User: The target is KWG Leptospira, from Moraxella, possibly a single domain of it: MKIRISLNGEWRQLKKDGKYGVINKTGKVLIPFEYDSYLFPIAKGIFMIEVNGKYGAISDDGRVLIPIQYDFISEFYHDVAKVELNGETFYIDKQGNRLP

The starting binder is a nanobody: QVQLVETGGGLVQAGGSLRLSCVASGGTFSSLKMGWFRQAPGKERDFVAGIIIKYDYAYYQDSVKGRFTISRDNAKNTVYLQMNSLKPEDTAVYYCKATSRSSSFESGEGAVWGRGTLVTVSS

Predicted starting complex, target first:
Amino acid sequence: MKIRISLNGEWRQLKKDGKYGVINKTGKVLIPFEYDSYLFPIAKGIFMIEVNGKYGAISDDGRVLIPIQYDFISEFYHDVAKVELNGETFYIDKQGNRLP
Amino acid sequence: QVQLVETGGGLVQAGGSLRLSCVASGGTFSSLKMGWFRQAPGKERDFVAGIIIKYDYAYYQDSVKGRFTISRDNAKNTVYLQMNSLKPEDTAVYYCKATSRSSSFESGEGAVWGRGTLVTVSS
């Protein structure tokens, strides 16, 4: 079983039965064990999810914040992330709304 | 077909630095996701850092973030891993990996691997 621990120790990422999930330091499941790829943190409490080369984002309360549809998603910087969809590059907020 | 050749491994004291290189040949460099995995004795191969070549977008495992920097040189079809503030826990064989942008990078299937380069960090 492969374990990755956050820098501040507040969460751990485990692979269980071939699926990645996230627990907090007391063992409470924050993100269900449903993902084939490592869930990269891209903002506080927000993890990148990747399925078959498409990207989205999930909250540490288990909710998908940004649908798995983008060809690329960056980390959030000042609450803004860069994305690519069908060859077009633009910016979104943490709720997935396209920004000007 | 893409081929990968790693260089730059070696023995270094804790606190030291090394730079690994991975040269990709035989494909379209800008269309790749590339990166580094490592395997310590008795452990599974584990993700270290990745880069989406087209965007020069890097991402890292938490344990190396701030210490390691992945980068690319499009003219040389090369990805680098600059490893600073090395710890004995970083001791491993480091493998370069490449896959298409449409494939999952970390899941380990359908990708091209280099032969690996040994990094040993002594205390």
């Amino acid at each position: 079983m492969k374990i990755r621990i956050s820098l501040n120790g507040e969460w751990r990422q485990l692979k269980k039965d071939g699926k990645y999930g996230v627990i907090n330091k007391t063992g409470k499941v924050l993100i269900p064990f449903e993902y084939d790829s490592y869930l990269f943190p891209i903002a506080k409490g927000i993890f990148m999810i990747e399925v078959n080369g498409k990207y989205g984002a999930i909250s540490d309360d288990g909710r998908v914040l940004i649908p798995i549809q983008y060809d690329f998603i960056s980390e959030f910087y000042h609450d803004v992330a860069k994305v690519e969809l069908n060859g077009e590059t633009f910016y979104i907020d943490k709720q997935g709304n396209r920004l000007p | 077909q893409v081929q990968l050749v790693e260089t730059g491994g070696g023995l270094v004291q804790a606190g030291g630095s090394l730079r690994l290189s991975c040269v990709a040949s035989g494909g379209t460099f800008s269309s790749l996701k590339m990166g580094w995995f490592r395997q310590a004795p008795g452990k599974e191969r584990d993700f270290v850092a990745g880069i989406i070549i087209k965007y020069d977008y890097a991402y890292y495992q938490d344990s190396v973030k701030g210490r390691f920097t992945i980068s690319r040189d499009n003219a040389k079809n090369t990805v680098y891993l600059q490893m600073n503030s090395l710890k004995p826990e970083d001791t491993a064989v480091y493998y370069c990996k490449a896959t298409s942008r449409s494939s999952s990078f970390e899941s380990g299937e359908g990708a091209v691997w280099g032969r690996g380069t040994l990094v040993t960090v002594s205390s």

What is the site like?

Reply: Target strands offer hydrophobic Phe40, Met48, Tyr55 and Phe72 along with acidic Glu50 and Glu84, while loops add Ser37, Tyr38, Asn52, Gly53 and Glu75. All structures and binding changes here are computed, not measured. Numbering runs sequentially along each chain, without an antibody scheme.

User: The starting binder has no reliable pose, so no contacts can be assigned. What does E106W/S107G in CDR3 do?

Reply: Predicted binding is stronger, and this becomes the running best. Trp106 lies against target Ser37, Tyr38, Phe40 and Glu50, pairing backbones with Tyr38, while Gly107 grazes target Asp36 and Ser37. The indole may anchor the loop, though this trial cannot separate the edits.

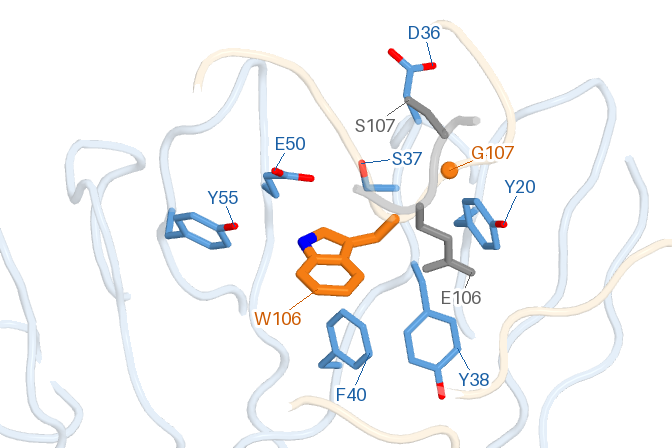
E106W/S107G near target Ser37, Tyr38, Phe40 and Glu50, with old side chains gray, new ones orange and target residues blue. Only one of the repeated predictions is pictured each time, with dashes for its possible hydrogen bonds; a bond that most other predictions lack is treated as absent in the text.

User: In CDR2, Ile52 touches target Phe72. What about I52L?

Reply: The modelled interaction gets stronger, and the edit is kept. Leu52 reaches target Tyr55 as well as Phe72, perhaps because branching farther from the backbone fits these rings better.

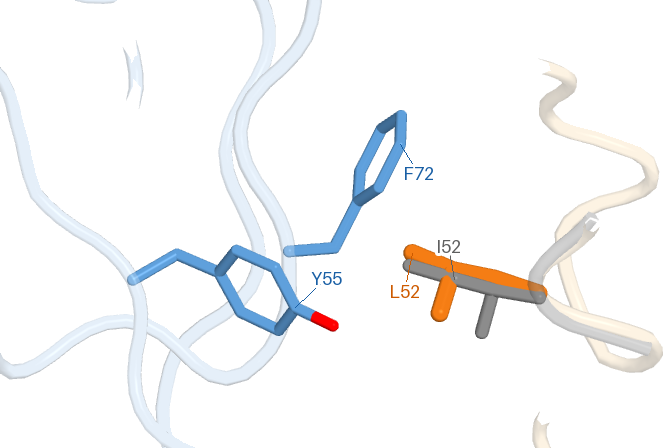
I52L beside target Tyr55 and Phe72.

User: Leu52 meets those two rings, while the binder's own Tyr55 rests on target Phe72 and hydrogen-bonds to Glu84. How does L52V/Y55S fare?

Reply: It is predicted to be severely damaging. No reliable pose remains, plausibly because both shorter side chains withdraw from Phe72, but their shares are unknown.

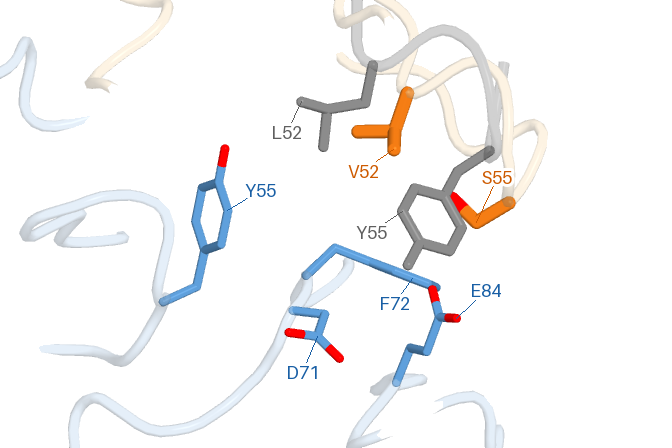
L52V/Y55S with target Tyr55, Phe72 and Glu84.

User: And L52P/Y57E? Besides Leu52, it replaces Tyr57, which contacts target Phe72, Ser74 and the Glu75 backbone.

Reply: The pair is predicted to be tolerated, with no clear gain, so it is not kept. Pro52 retains only Phe72, while Glu57 keeps Phe72 and Ser74 and forms a salt bridge with target Lys82. Gains and losses may cancel.

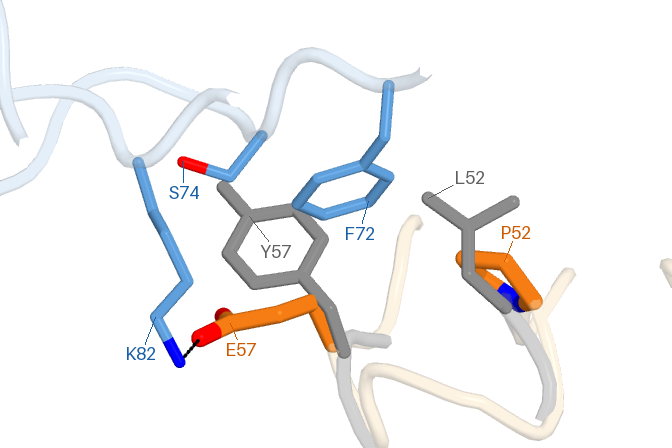
L52P/Y57E with target Phe72, Ser74 and Lys82.

User: Binder Tyr59 leans on target Phe40. What follows from Y59T?

Reply: Predicted binding is much weaker, with no dependable pose. Threonine is probably too short to replace the ring against Phe40.

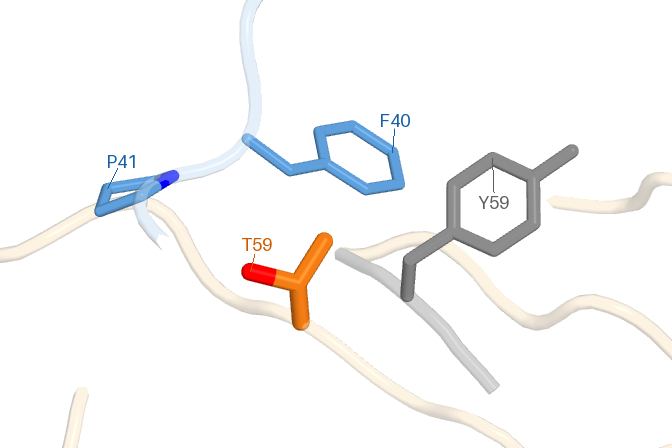
Y59T near target Phe40 and Pro41.

User: Ser104 in CDR3 hydrogen-bonds to target Glu50. What does S104G do?

Reply: It is expected to reduce affinity. Glycine only brushes Glu50, and binder Lys33 loses its hydrogen bond to target Tyr55, suggesting that a polar side chain here steadies neighbouring contacts.

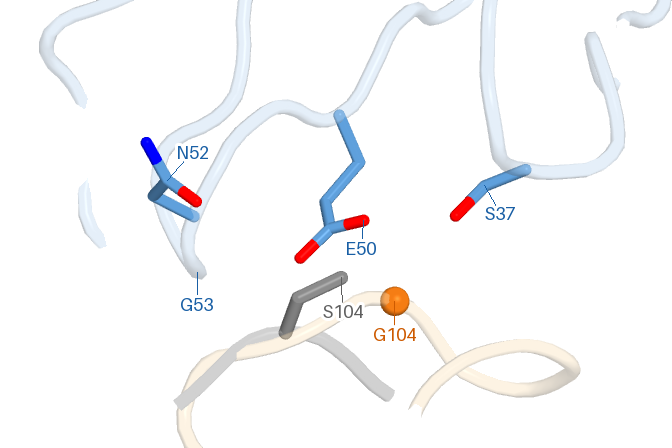
S104G with target Ser37, Glu50, Asn52 and Gly53.

User: Trp106 covers target Ser37, Tyr38, Phe40 and Glu50. What about W106Q?

Reply: The modelled interaction gets weaker. Glutamine keeps Ser37 and Tyr38, bonding to the latter's backbone, but loses Phe40 and Glu50. It seems to lack the breadth this patch needs.

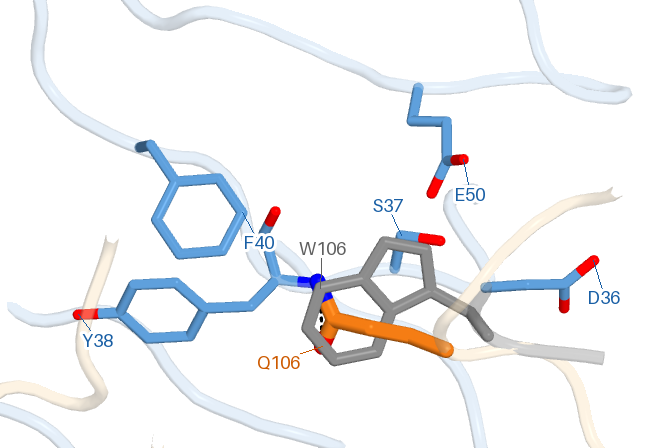
W106Q with target Ser37, Tyr38, Phe40 and Glu50.

User: S104Y/W106H replaces both that tryptophan and the serine bonded to target Glu50. What happens?

Reply: A large drop in affinity is expected, and the binder cannot be placed with confidence. Tyrosine may crowd the loop while histidine covers less surface, though neither effect is isolated.

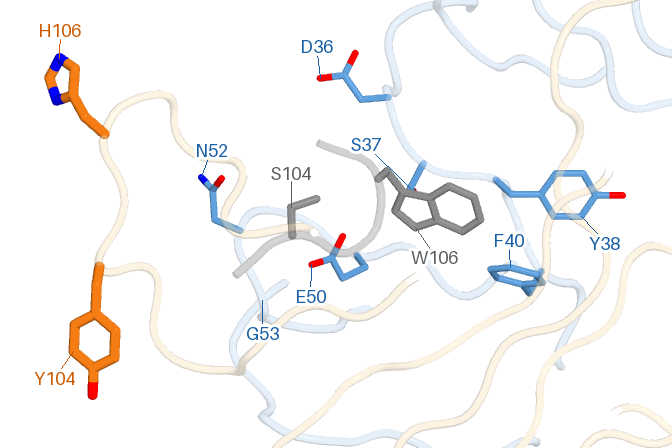
S104Y/W106H near target Tyr38, Phe40, Glu50 and Asn52.

User: Lys33 in CDR1 makes a salt bridge with target Glu50 and a hydrogen bond to target Tyr55. How about K33H?

Reply: Predicted binding is far weaker, and no convincing pose emerges. Histidine, shorter and mostly uncharged, probably cannot sustain the bridge.

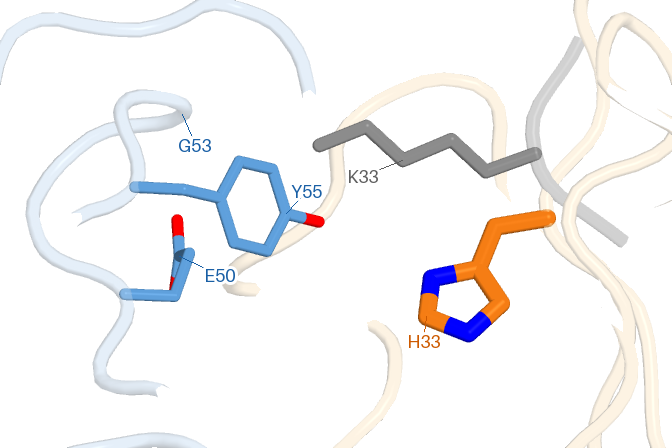
K33H with target Glu50, Gly53 and Tyr55.

User: Binder Ser103 skims target Glu50, Asn52 and Gly53, and the Phe105 backbone bonds to Glu50. What does S103L/F105R do?

Reply: The modelled interaction gets much weaker. The binder shifts, neither new residue holds a contact, and binder Lys54 loses its bridge to target Glu84. Either edit might reshape CDR3.

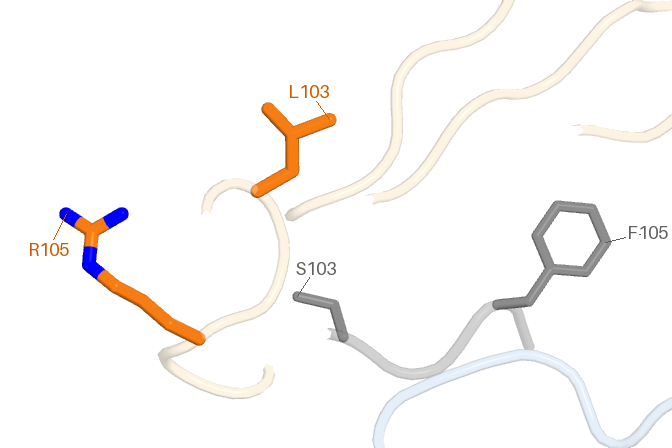
S103L/F105R, with no target residue near enough to draw.

User: Binder Arg101 lightly touches target Gly53 and Asp71. And R101G?

Reply: Predicted binding is essentially unchanged, and the running best stays. Glycine still grazes Gly53, and the arginine side chain apparently contributes little.

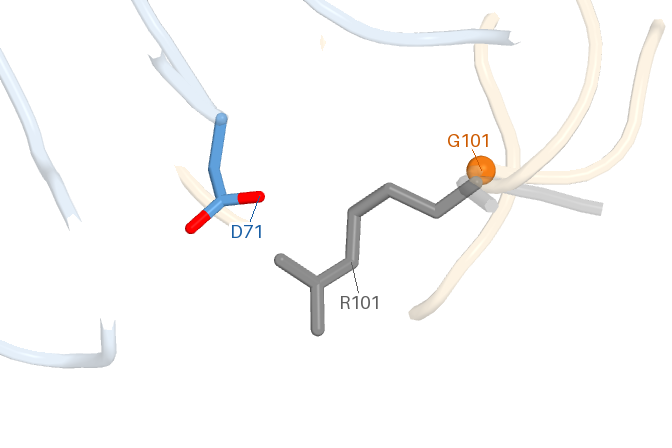
R101G near target Asp71.

User: Binder Ser102 just reaches target Asn52 and Gly53, and Ser104 has its Glu50 bond. What about S102I/S104Y?

Reply: This is expected to reduce affinity sharply. In a shifted pose, Ile102 meets target Met48 and Tyr55, but Tyr104 has no stable partner and binder Lys33 loses its salt bridge and hydrogen bond. The added hydrophobic contact seems not to repay the polar losses.

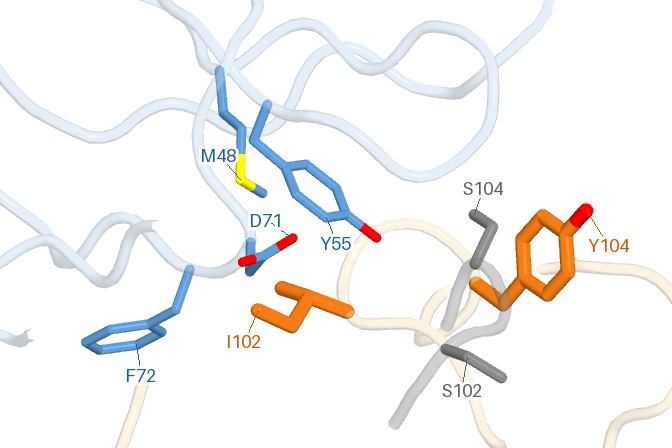
S102I/S104Y with target Met48, Tyr55 and Phe72.

User: What does S104N do to that same Glu50-bonded serine?

Reply: It is predicted to be advantageous and joins the running best. Asn104 rests against Glu50 and hydrogen-bonds to target Ser37 and the backbones of Asn52 and Gly53. Its compact amide, both donor and acceptor, likely ties the two target loops to CDR3. Binder Trp106 also trades target Ser37 and Phe40 for Tyr55.

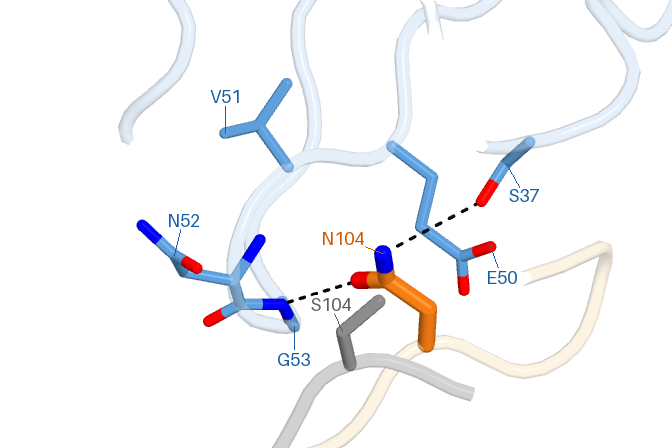
S104N with target Ser37, Glu50, Asn52 and Gly53.

User: Trp106 now sits against target Tyr38, Met48, Glu50 and Tyr55. How does W106E fare?

Reply: Predicted binding is much weaker. Glutamate bonds to target Tyr20 and the Tyr38 backbone but leaves Met48, Glu50 and Tyr55. Lost packing, and perhaps repulsion from Glu50, would explain it. Since Gly107 remains, this supports a role for the tryptophan itself.

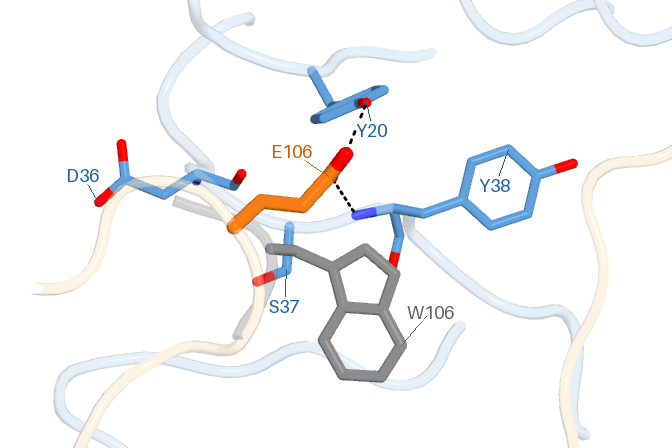
W106E with target Tyr20, Ser37 and Tyr38.

User: Binder Lys33 holds target Glu50 and Tyr55, while binder Tyr55 holds target Phe72 and Glu84. What about K33Y/Y55H?

Reply: The pair is predicted to be highly damaging. His55 keeps both partners, whereas Tyr33 makes no lasting contact, and binder Asn104 loses target Ser37 and Glu50. That points toward the missing lysine without proving it.

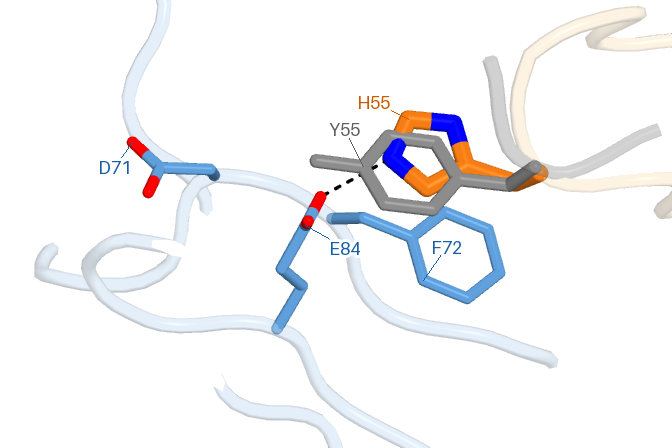
Y55H with target Asp71, Phe72 and Glu84.

User: And Y55T alone, at that contact with target Phe72 and Glu84?

Reply: The modelled interaction gets far weaker. Threonine scarcely reaches either residue, so this position probably needs a longer side chain that both packs and hydrogen-bonds.

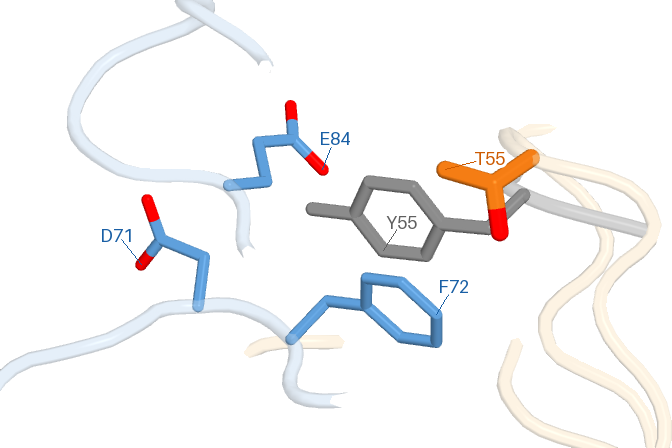
Y55T with target Asp71, Phe72 and Glu84.

User: Binder Tyr59 now contacts target Phe40 and Met48 and bonds to the Ile73 backbone. What does Y59R do?

Reply: Affinity is expected to fall. Arginine keeps all three contacts, so they do not explain the result. The cost may lie elsewhere, as binder Tyr57 and Lys65 lose bonds to target Glu75, and Asn104 loses its bond to target Ser37.

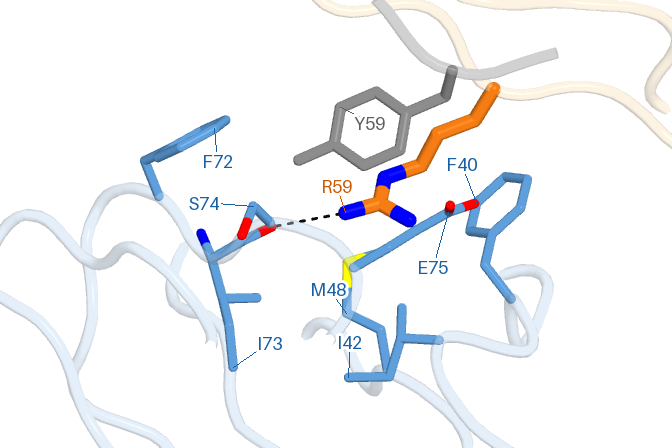
Y59R with target Phe40, Met48, Ile73 and Glu75.

User: Which design is best overall?

Reply: The one carrying I52L/S104N/E106W/S107G: QVQLVETGGGLVQAGGSLRLSCVASGGTFSSLKMGWFRQAPGKERDFVAGILIKYDYAYYQDSVKGRFTISRDNAKNTVYLQMNSLKPEDTAVYYCKATSRSSNFWGGEGAVWGRGTLVTVSS

Its predicted binding is far stronger than at the start, with moderate confidence in the modelled interface.

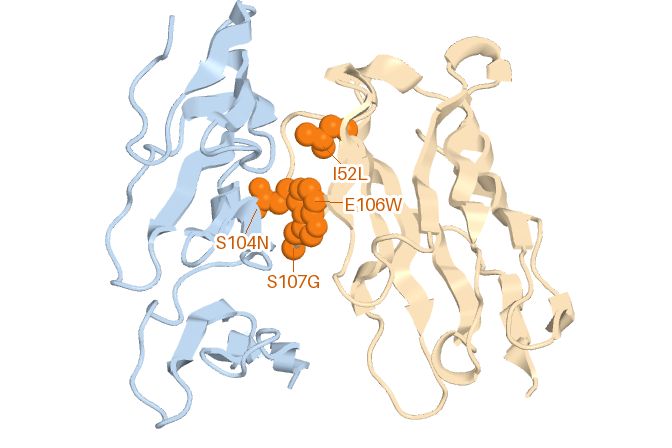
The whole final complex, with the target pale blue, the binder pale orange and side chains that differ from the start as orange spheres.

User: What does this target want from a binder?

Reply: The predictions favor aromatic packing supported by well-placed polar groups. In CDR3, they favor a broad tryptophan at 106, against target Tyr38, Met48 and Tyr55, and a compact asparagine at 104, bonding to the target's loops. Gly107 accompanies them but is never tested alone. In CDR1, they favor a long, positive lysine at 33, facing target Glu50.

In CDR2, they favor leucine at 52 beside target Phe72, tyrosine at 55 for target Phe72 and Glu84, and tyrosine at 59 for target Phe40 and Met48. Binder position 101 looks permissive, and 52 and 57 tolerate one joint change.

They disfavor shortening binder Tyr55 or Tyr59, arginine at 59, replacing Lys33, smaller polar or acidic residues at 106, and glycine at 104. Bulky residues at 102 to 104 also look risky, though that evidence comes only from paired edits.